The target was ornithine carbamoyltransferase from Rhizobiaceae, an enzyme that makes citrulline from ornithine and carbamoyl phosphate. The site was a largely hydrophobic surface formed by strands and helices, with polar and charged residues in the adjoining loops.

Target sequence: MVLAFLGDGRDNVAMSLALGAAKVGIDFRLISPTALWPDQAFVDHVKSEAWKSGGKFALMEHVGSGVLGADFVYTDVWLSMGESESAWAERIGLLSPFRVTAQVIEATENPYAKFMHCLPAFHDTETEVGARIAKEYGIDCMEVTDEVFESHASIVFDQAENRMHTIKALLVATIGG

Starting minibinder, 63 residues in three helices: MSKKEVKIEGFIIVLLAAAYTKDEETISKLFSAFAELKERVKSGEDPDDAFEEFEKKIDEIVN

Predicted starting complex, target first:
Amino acid sequence: MVLAFLGDGRDNVAMSLALGAAKVGIDFRLISPTALWPDQAFVDHVKSEAWKSGGKFALMEHVGSGVLGADFVYTDVWLSMGESESAWAERIGLLSPFRVTAQVIEATENPYAKFMHCLPAFHDTETEVGARIAKEYGIDCMEVTDEVFESHASIVFDQAENRMHTIKALLVATIGG
Amino acid sequence: MSKKEVKIEGFIIVLLAAAYTKDEETISKLFSAFAELKERVKSGEDPDDAFEEFEKKIDEIVN
């Protein structure tokens, strides 16, 4: 199985997924601008774990070739509430080429590719910040287009058809709250 | 469930739980539970029984 993460290579979720995938023999691709790659000590650690398990870890800059053959395309929010607004413009500029679009999903060349997003408790505060960023920077989406987020490739809302009770309960609490 | 389905469905559950929790230690525990699931099935345990135990473990980790 191939898991491709697009976005900030220093995102805590991205780094945790990279290490977890390496421990279980998954091929993990971190597709990120070089300015946002994790430090070499972390990279060496993940590669060591991947070698032990039979997995792979790759750092990549090119989105199209990076997602080729991926089974899962994963992303997370670009901005945290703790960052200054002056950092937002630079991060949006660096990360815009790594937005998950329909073209990215097509570039997997896998009709069964699934899109996943790290779902925070996305309530009023982050939604209002997202709307402000859209107005301020003249953009209508951030890490993923609405087309992909609402598509059949997206499994962020597929919990009602999933047999796992725990994940269904967690998603209801997150979305509702 | 087939052995292949267990691997795919188990990995989907881990990724969804990771998306909810965001905690590095919790994510590590989720992947460890997945590794145990794979090993039980590889060793010949009934895939449905192994998957049921995996689901219980995930619930304990995220609650």

All structures and binding changes described here were computed predictions, not laboratory measurements. Each variant was made from the parent, meaning the best design up to that point. Mutations were always in the binder, and the target's residues are identified as such.

The first variant was Ala17Gln+Lys38Gln. Ala17, in helix 1, grazed target Ile167, while Lys38, in helix 2, hydrogen-bonded to the backbone of target Val24. This variant was predicted to bind more tightly than the starting design and became the parent. Gln38 kept the hydrogen bond, and the longer Gln17 reached target Met164. The binder also shifted, with Lys7 trading target Met1 for a hydrogen bond to the backbone of target Gly25. Added packing may have helped, but neither mutation was tested alone.

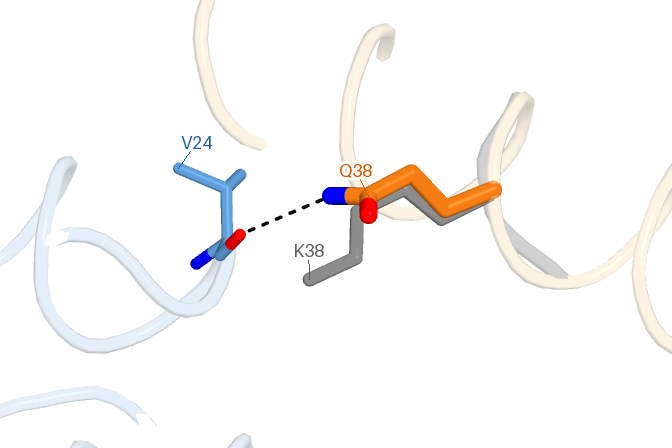
Lys38Gln beside target Val24, with the old side chain gray, the new one orange and target residues blue. In every panel, a dashed line is a polar contact in that particular model; only those that persist from model to model count as bonds in the text.

In Glu24Arg+Phe51Tyr, the original glutamate had hydrogen-bonded to target Asn12, and the phenylalanine, in helix 3, had brushed target Lys168. Put simply, the pair made the predicted binding much weaker. The binder could not be placed reliably, so its new contacts were unknown. A long, positive arginine may have been a poor substitute for a hydrogen-bond acceptor.

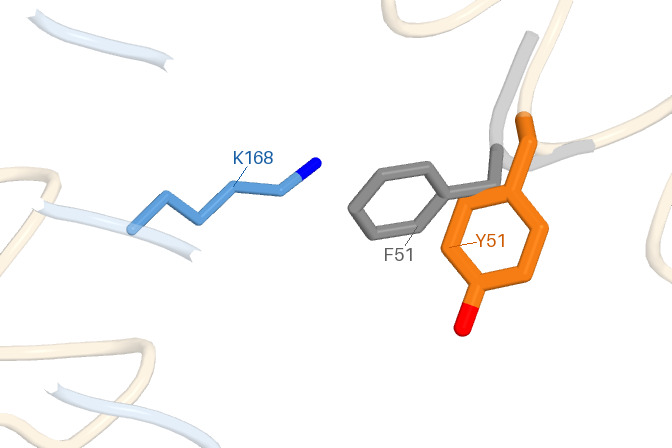
Phe51Tyr beside target Lys168.

Tyr20Phe+Ile27Leu altered a tyrosine resting on target Gln159 and Ala160 and an isoleucine resting on target Ser16. The computed outcome was a strongly destabilized complex with no dependable arrangement. Removing a hydroxyl and moving a branch point are both conservative changes, and the parent's contacts did not explain so large a loss.

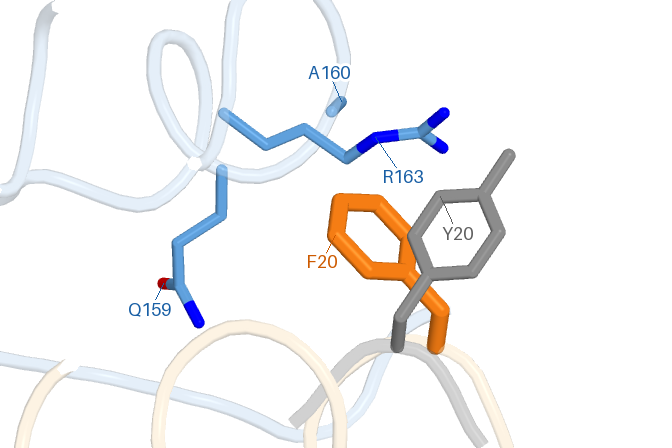
Tyr20Phe with target Gln159, Ala160 and Arg163.

Next came Ile27Met+Ala35Asp+Glu55Lys. Ile27 lay against target Ser16, Ala35 skimmed target Lys23 and Val24, and Glu55 formed a salt bridge with target Lys168. Given these mutations, the binder was expected to bind far worse. No clear binding geometry emerged. A more flexible side chain at 27 or a charge beside the target's valine could have been costly, but neither could be separated from the charge reversal at 55.

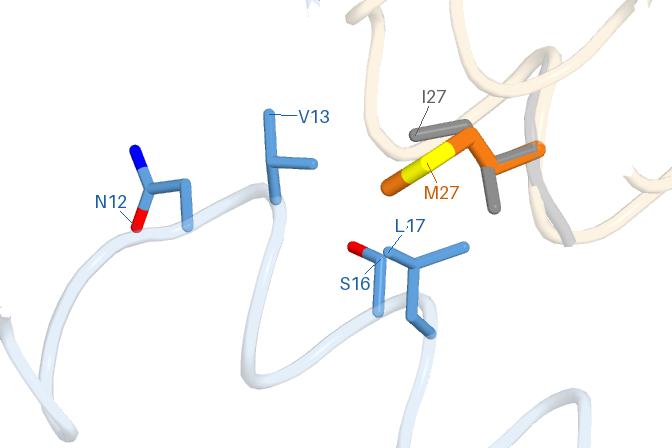
Ile27Met with target Asn12, Val13, Ser16 and Leu17.

Phe11Gln+Phe31Tyr changed two aromatic residues. Phe11, in helix 1, sat among target Met1, Leu3, Ile26 and Phe72, while Phe31, in helix 2, covered target Leu17, Gly20, Ala21 and Val24. Predicted affinity after these mutations was reduced. The binder shifted: Gln11 touched target Ile26 and hydrogen-bonded to the backbone of target Val24, and Tyr31 moved onto target Lys23. Both original patches probably favored nonpolar rings, since burying a polar group means stripping away its water.

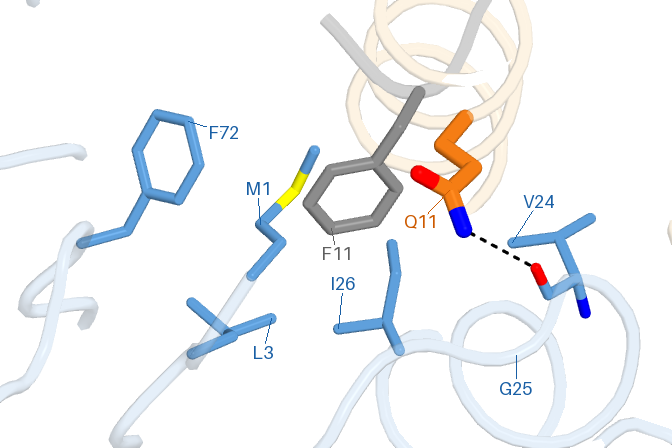
Phe11Gln with target Met1, Leu3, Val24, Ile26 and Phe72.

Glu9Asp+Phe31Tyr combined the same ring change with the shortening of Glu9, which paired with target Lys168 and leaned on target Val172. When this variant was modeled, the complex was greatly destabilized and its geometry became uncertain. A second loss involving Tyr31 suggested that its hydroxyl suited the nonpolar patch poorly, although aspartate may also have fallen short of the lysine.

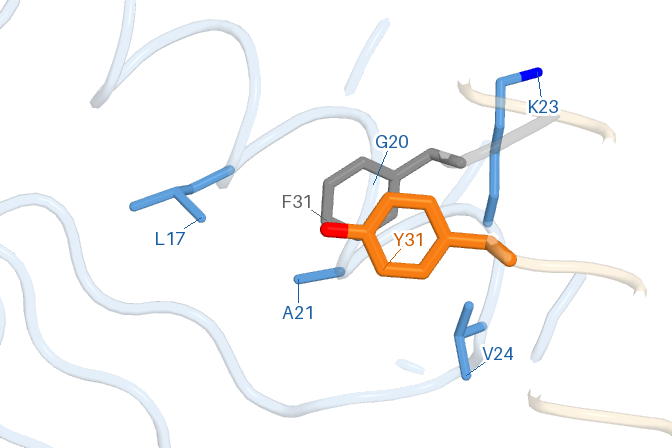
Phe31Tyr with target Leu17, Gly20, Ala21, Lys23 and Val24.

Lys7Glu+Ala18Asn replaced the lysine bonded to the backbone of target Gly25 and an alanine lightly touching target Leu17 and Tyr74. This variant was predicted to bind far less tightly than the parent, with no settled position. Glutamate cannot donate a hydrogen bond as lysine does, and asparagine may have crowded a largely nonpolar spot.

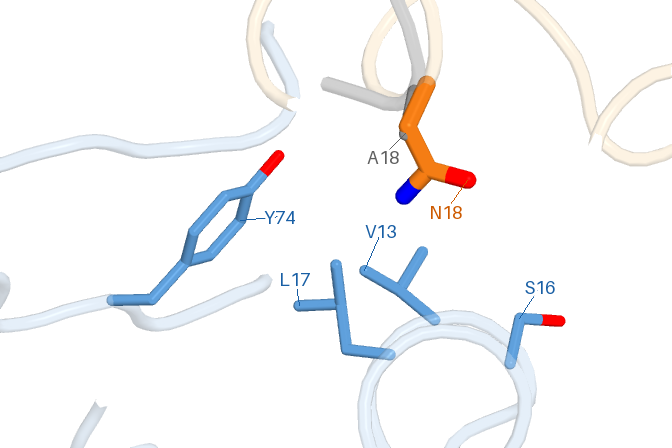
Ala18Asn with target Val13, Ser16, Leu17 and Tyr74.

Lys7Ala+Phe51Leu trimmed the same lysine, along with the ring that brushed target Lys168. In short, the binder was expected to stick much less tightly, and its contacts could not be assigned. Losing the bond to target Gly25 was one possible cause, but Phe51, with so little target contact, may have mattered by supporting the binder's own fold.

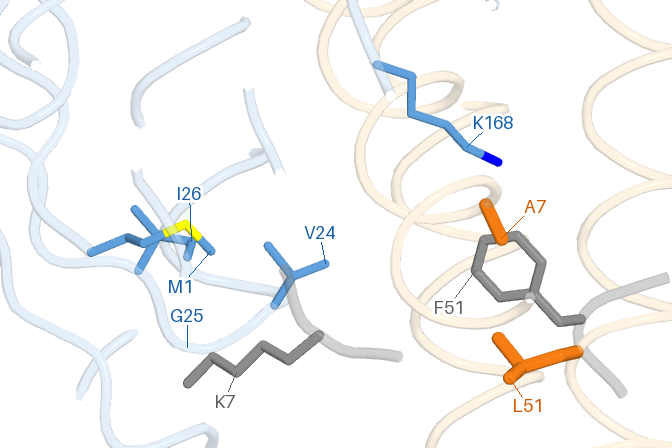
Lys7Ala+Phe51Leu with target Met1, Gly25 and Lys168.

Phe11Arg+Gln17Ala exchanged the ring lying among target Met1, Leu3, Ile26 and Phe72 and reverted the glutamine touching target Met164. The predicted result was a far less stable complex, without a trustworthy placement. Ala17 had been workable in the starting design, so a charge in the hydrophobic cluster was the likelier cause.

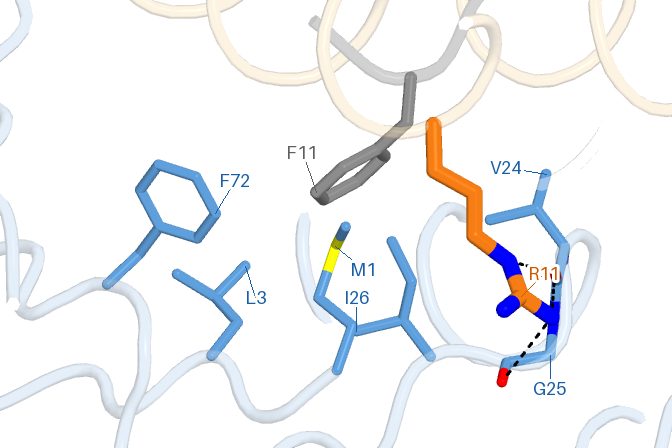
Phe11Arg with target Met1, Leu3, Ile26 and Phe72.

Ala18Arg+Lys22Gln changed the alanine near target Leu17 and Tyr74 and a lysine in the loop after helix 1. That lysine lay along target Val13 and Cys118 and formed a salt bridge with target Asp76. With these mutations, the binder was predicted to bind much worse, and no definite arrangement was found. Neutral glutamine could not preserve the salt bridge, and arginine was perhaps too bulky for position 18.

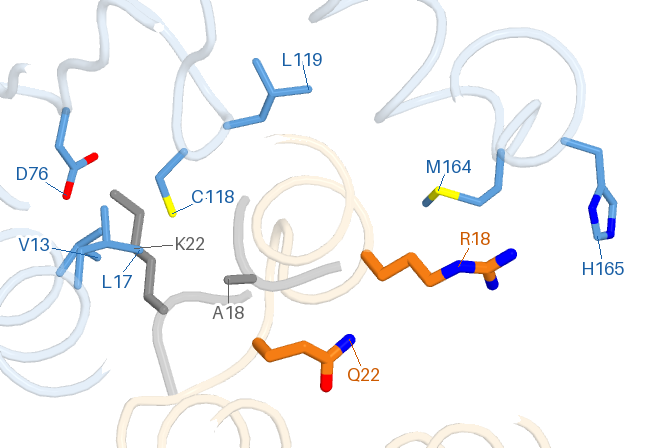
Ala18Arg+Lys22Gln with target Val13, Leu17, Asp76 and Cys118.

Glu24Asp+Gln38Pro involved two hydrogen bonds from helix 2, those of Glu24 to target Asn12 and Gln38 to the backbone of target Val24. Computed affinity fell sharply, leaving the binder's position unresolved. Proline has no hydrogen-bond donor and tends to break helices, which made it a plausible cause, though the shorter acid may have contributed.

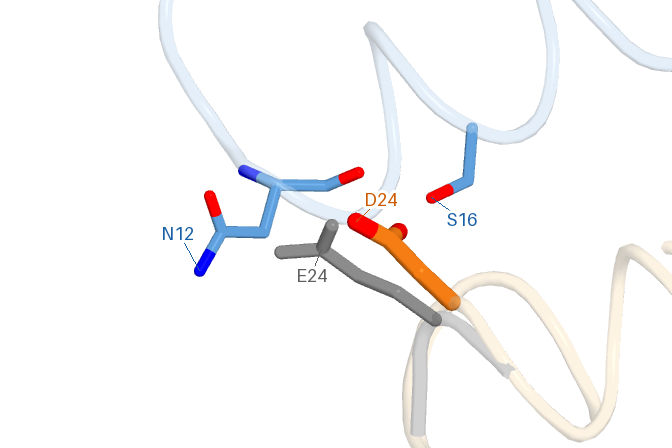
Glu24Asp with target Asn12 and Ser16.

Lys7Asn+Ala35Gly shortened the lysine that reached target Gly25 and removed a methyl group close to target Lys23 and Val24. On modeling, the complex was severely destabilized and gave no reliable contacts. Asparagine and glycine both favor helices less than the residues they replaced, so the damage may have been partly to the fold.

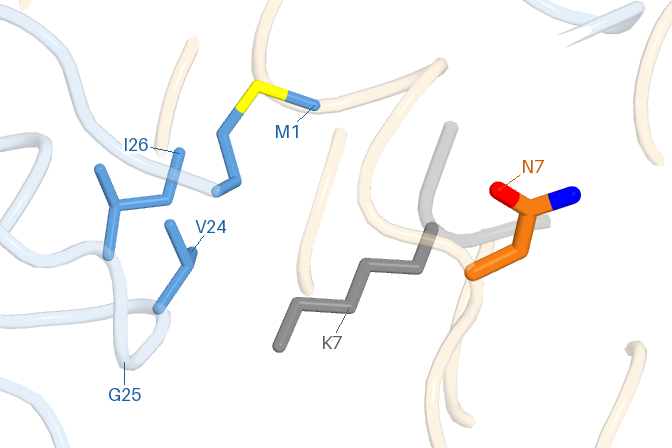
Lys7Asn with target Met1, Val24, Gly25 and Ile26.

In Leu16Phe+Glu55Gly, the leucine had nestled against target Met116, Gln159 and Ile167, and the glutamate had paired with target Lys168. This variant was predicted to bind much less tightly than the parent. Phe16 retained only target Gln159, Gly55 made no lasting contact, and the binder shifted, separating Glu24 from target Asn12. The rigid ring may have fitted poorly in leucine's place, and glycine may have loosened helix 3.

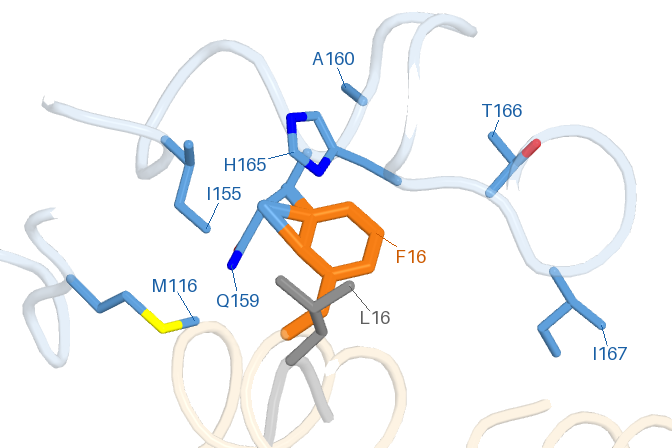
Leu16Phe with target Met116, Ile155, Gln159 and Ile167.

Thr21Arg+Glu24Asp changed a threonine just within reach of target Val13 and Cys118, plus the glutamate bonded to target Asn12. Put plainly, the predicted grip became far weaker, with no well-defined complex. Arginine may have crowded the end of helix 1. However, every replacement of Glu24 had accompanied a large loss, so its length and charge may also have mattered.

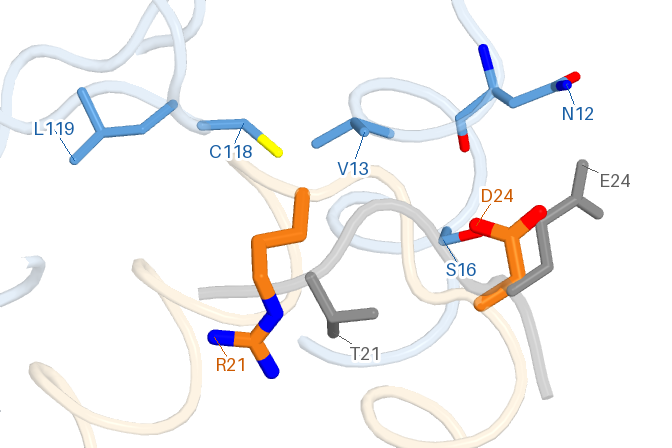
Thr21Arg+Glu24Asp with target Asn12, Val13 and Cys118.

Ala19Gly+Thr26Ile+Phe34Tyr spanned helices 1 and 2. The backbone of Ala19 hydrogen-bonded to target Tyr74, Thr26 had no consistent target partner, and Phe34 rested on target Val24. The computed outcome was a greatly stabilized complex, and this variant became the parent.

The mutated positions kept the same contacts, with Ile26 still making none. Elsewhere, the backbones of Leu15 and Lys22 gained hydrogen bonds to target Tyr74 and Asn12, respectively. Leu16 and Tyr20 left target Gln159, and Lys7 lost its bond to target Gly25, which was evidently dispensable here. Removing the methyl at 19 may have let helix 1 settle closer, but the gain could not be assigned to any one mutation.

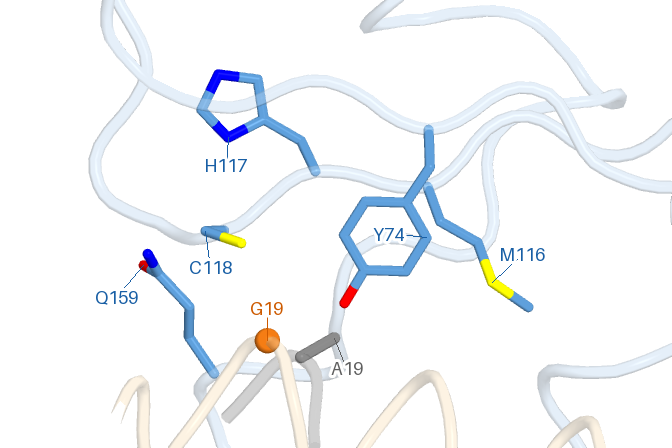
Ala19Gly with target Tyr74, Met116, His117 and Cys118.

Lys22Met+Phe31Ala+Gln38Ile replaced the lysine paired with target Asp76, the ring covering target Leu17, Gly20, Ala21 and Val24, and the glutamine bonded to that valine's backbone. Given all three, the binder was expected to bind far worse. It adopted a different orientation, with Met22 on target Asn12 and Met15, Ala31 scarcely reaching target Val24, and Ile38 grazing target Leu171 and Ile175. Losing a salt bridge, a broad packing surface and a hydrogen bond together probably left too little to hold the original arrangement.

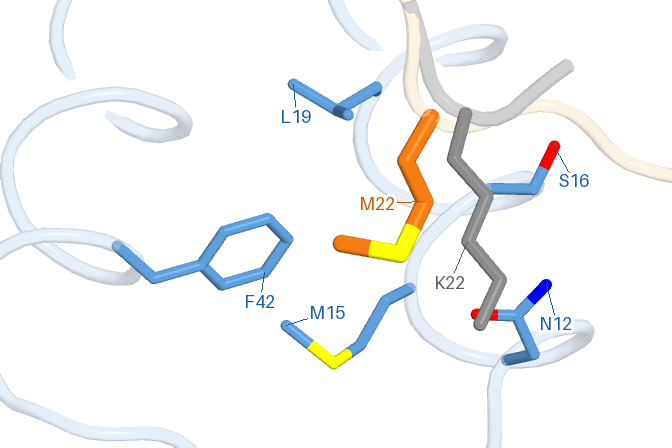
Lys22Met with target Asn12, Met15 and Ser16.

Ile8Arg+Glu55Lys changed an isoleucine touching target Met1 and the glutamate that lay against target Met164 and paired with target Lys168. Predicted affinity improved, making this variant the parent. Arg8 kept target Met1, reached target Phe72, formed a salt bridge with target Asp71 and hydrogen-bonded to the backbone of target Tyr112. Lys55 had no persistent partner, and Ile12 and Leu16 lost target Leu171 and Ile167, respectively. Arginine's nonpolar stem and charged tip seemed well suited to the rim of the hydrophobic patch, although its effect was not isolated.

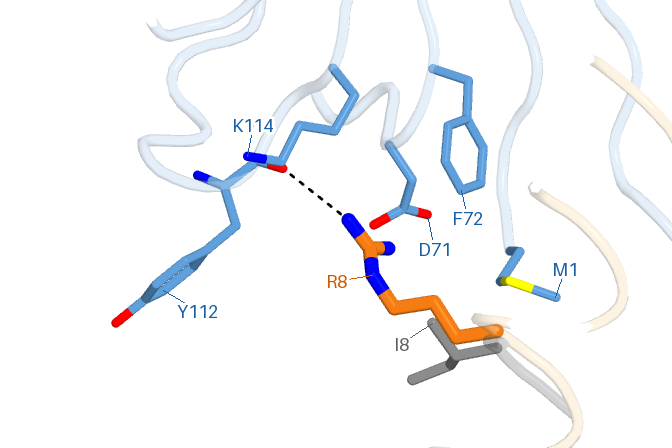
Ile8Arg with target Met1, Asp71, Phe72 and Tyr112.

In Lys7Arg+Leu16Gln+Lys55Phe, Lys7 had only brushed target Met1, Leu16 had pressed against target Ile155, and Lys55 had lacked a regular contact. When these mutations were modeled, the complex was strongly destabilized and the binder's placement became unclear. Putting a polar amide against the target's isoleucine was a plausible cause, though the other two mutations could not be excluded.

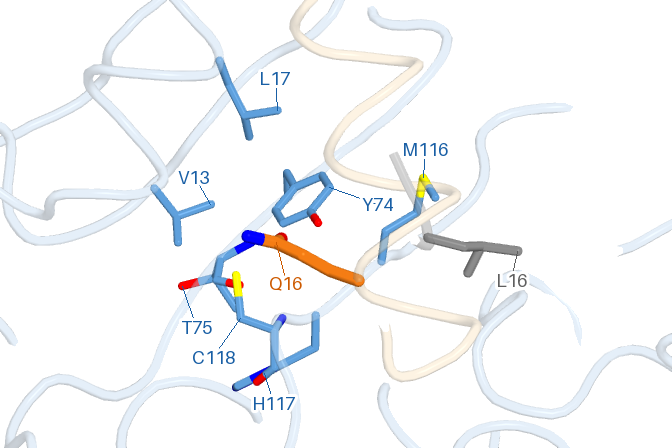
Leu16Gln with target Val13, Leu17, Tyr74 and Met116.

Arg8Phe+Phe11His+Tyr20Phe replaced the arginine paired with target Asp71, the ring among target Met1, Leu3, Ile26 and Phe72, and a tyrosine that no longer held a steady contact. This variant was predicted to bind far less tightly than the parent, and it yielded no convincing geometry. Phenylalanine could not reproduce arginine's polar bonds, and the smaller, more polar histidine probably filled the hydrophobic cluster poorly.

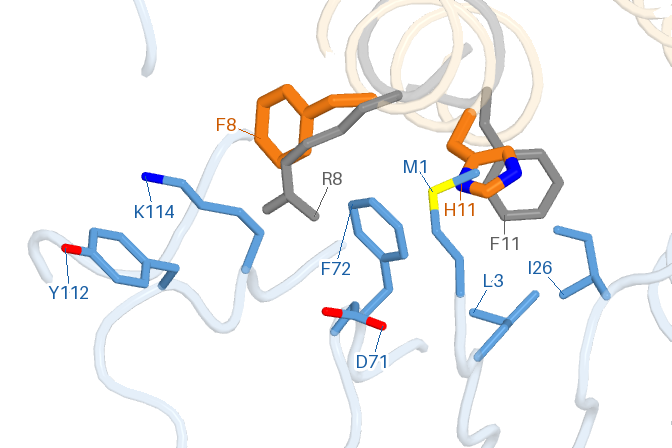
Arg8Phe+Phe11His with target Met1, Leu3, Asp71, Phe72 and Tyr112.

The best design overall carried Ile8Arg+Ala17Gln+Ala19Gly+Thr26Ile+Phe34Tyr+Lys38Gln+Glu55Lys. It was predicted to bind far better than the starting design, and its interface was modeled with confidence.

Final sequence: MSKKEVKREGFIIVLLQAGYTKDEEIISKLFSAYAELQERVKSGEDPDDAFEEFKKKIDEIVN

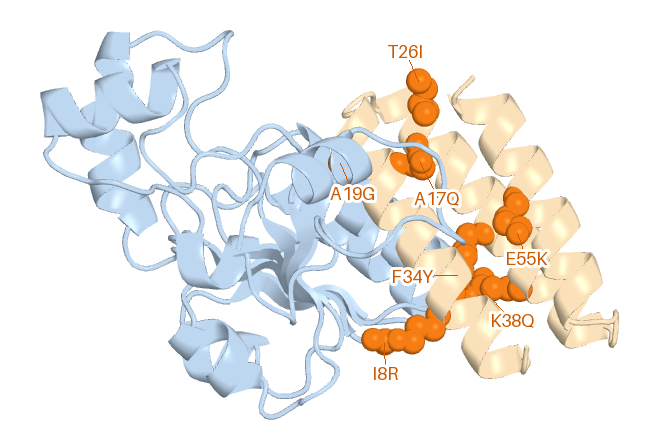
The whole final complex, with the target pale blue, the binder pale orange and side chains that differ from the start as orange spheres.

The predictions favored a binder with a hydrophobic center carried by its first two helices. On helix 1, Phe11, Ile12 and Leu15 together covered target Leu3, Phe72, Tyr74 and Met116, while Leu16 met target Ile155. On helix 2, Ile27, Phe31 and Tyr34 lay along the target helix from Ser16 to Val24. Phenylalanine was preferred at 11 and 31, leucine at 16 and isoleucine at 27, whereas position 34 accepted either phenylalanine or tyrosine.

Around that center, the predictions favored long, positive side chains at 8 and 22 to reach target Asp71 and Asp76, and a hydrogen-bond donor at 38 for the backbone of target Val24. They also favored small residues at 18 and 19, close to target Tyr74. The salt bridge from position 55 was expendable.

Because mutations always came in groups, these preferences remain inferences. Within that limit, the predictions favored keeping Lys7, Tyr20, Glu24, Ala35 and Phe51 despite their minor roles in the final interface. They argued against polar groups at 11, 16 or 31, added bulk at 16 or 18, proline in helix 2, and loss of the positive charge at 8 or 22.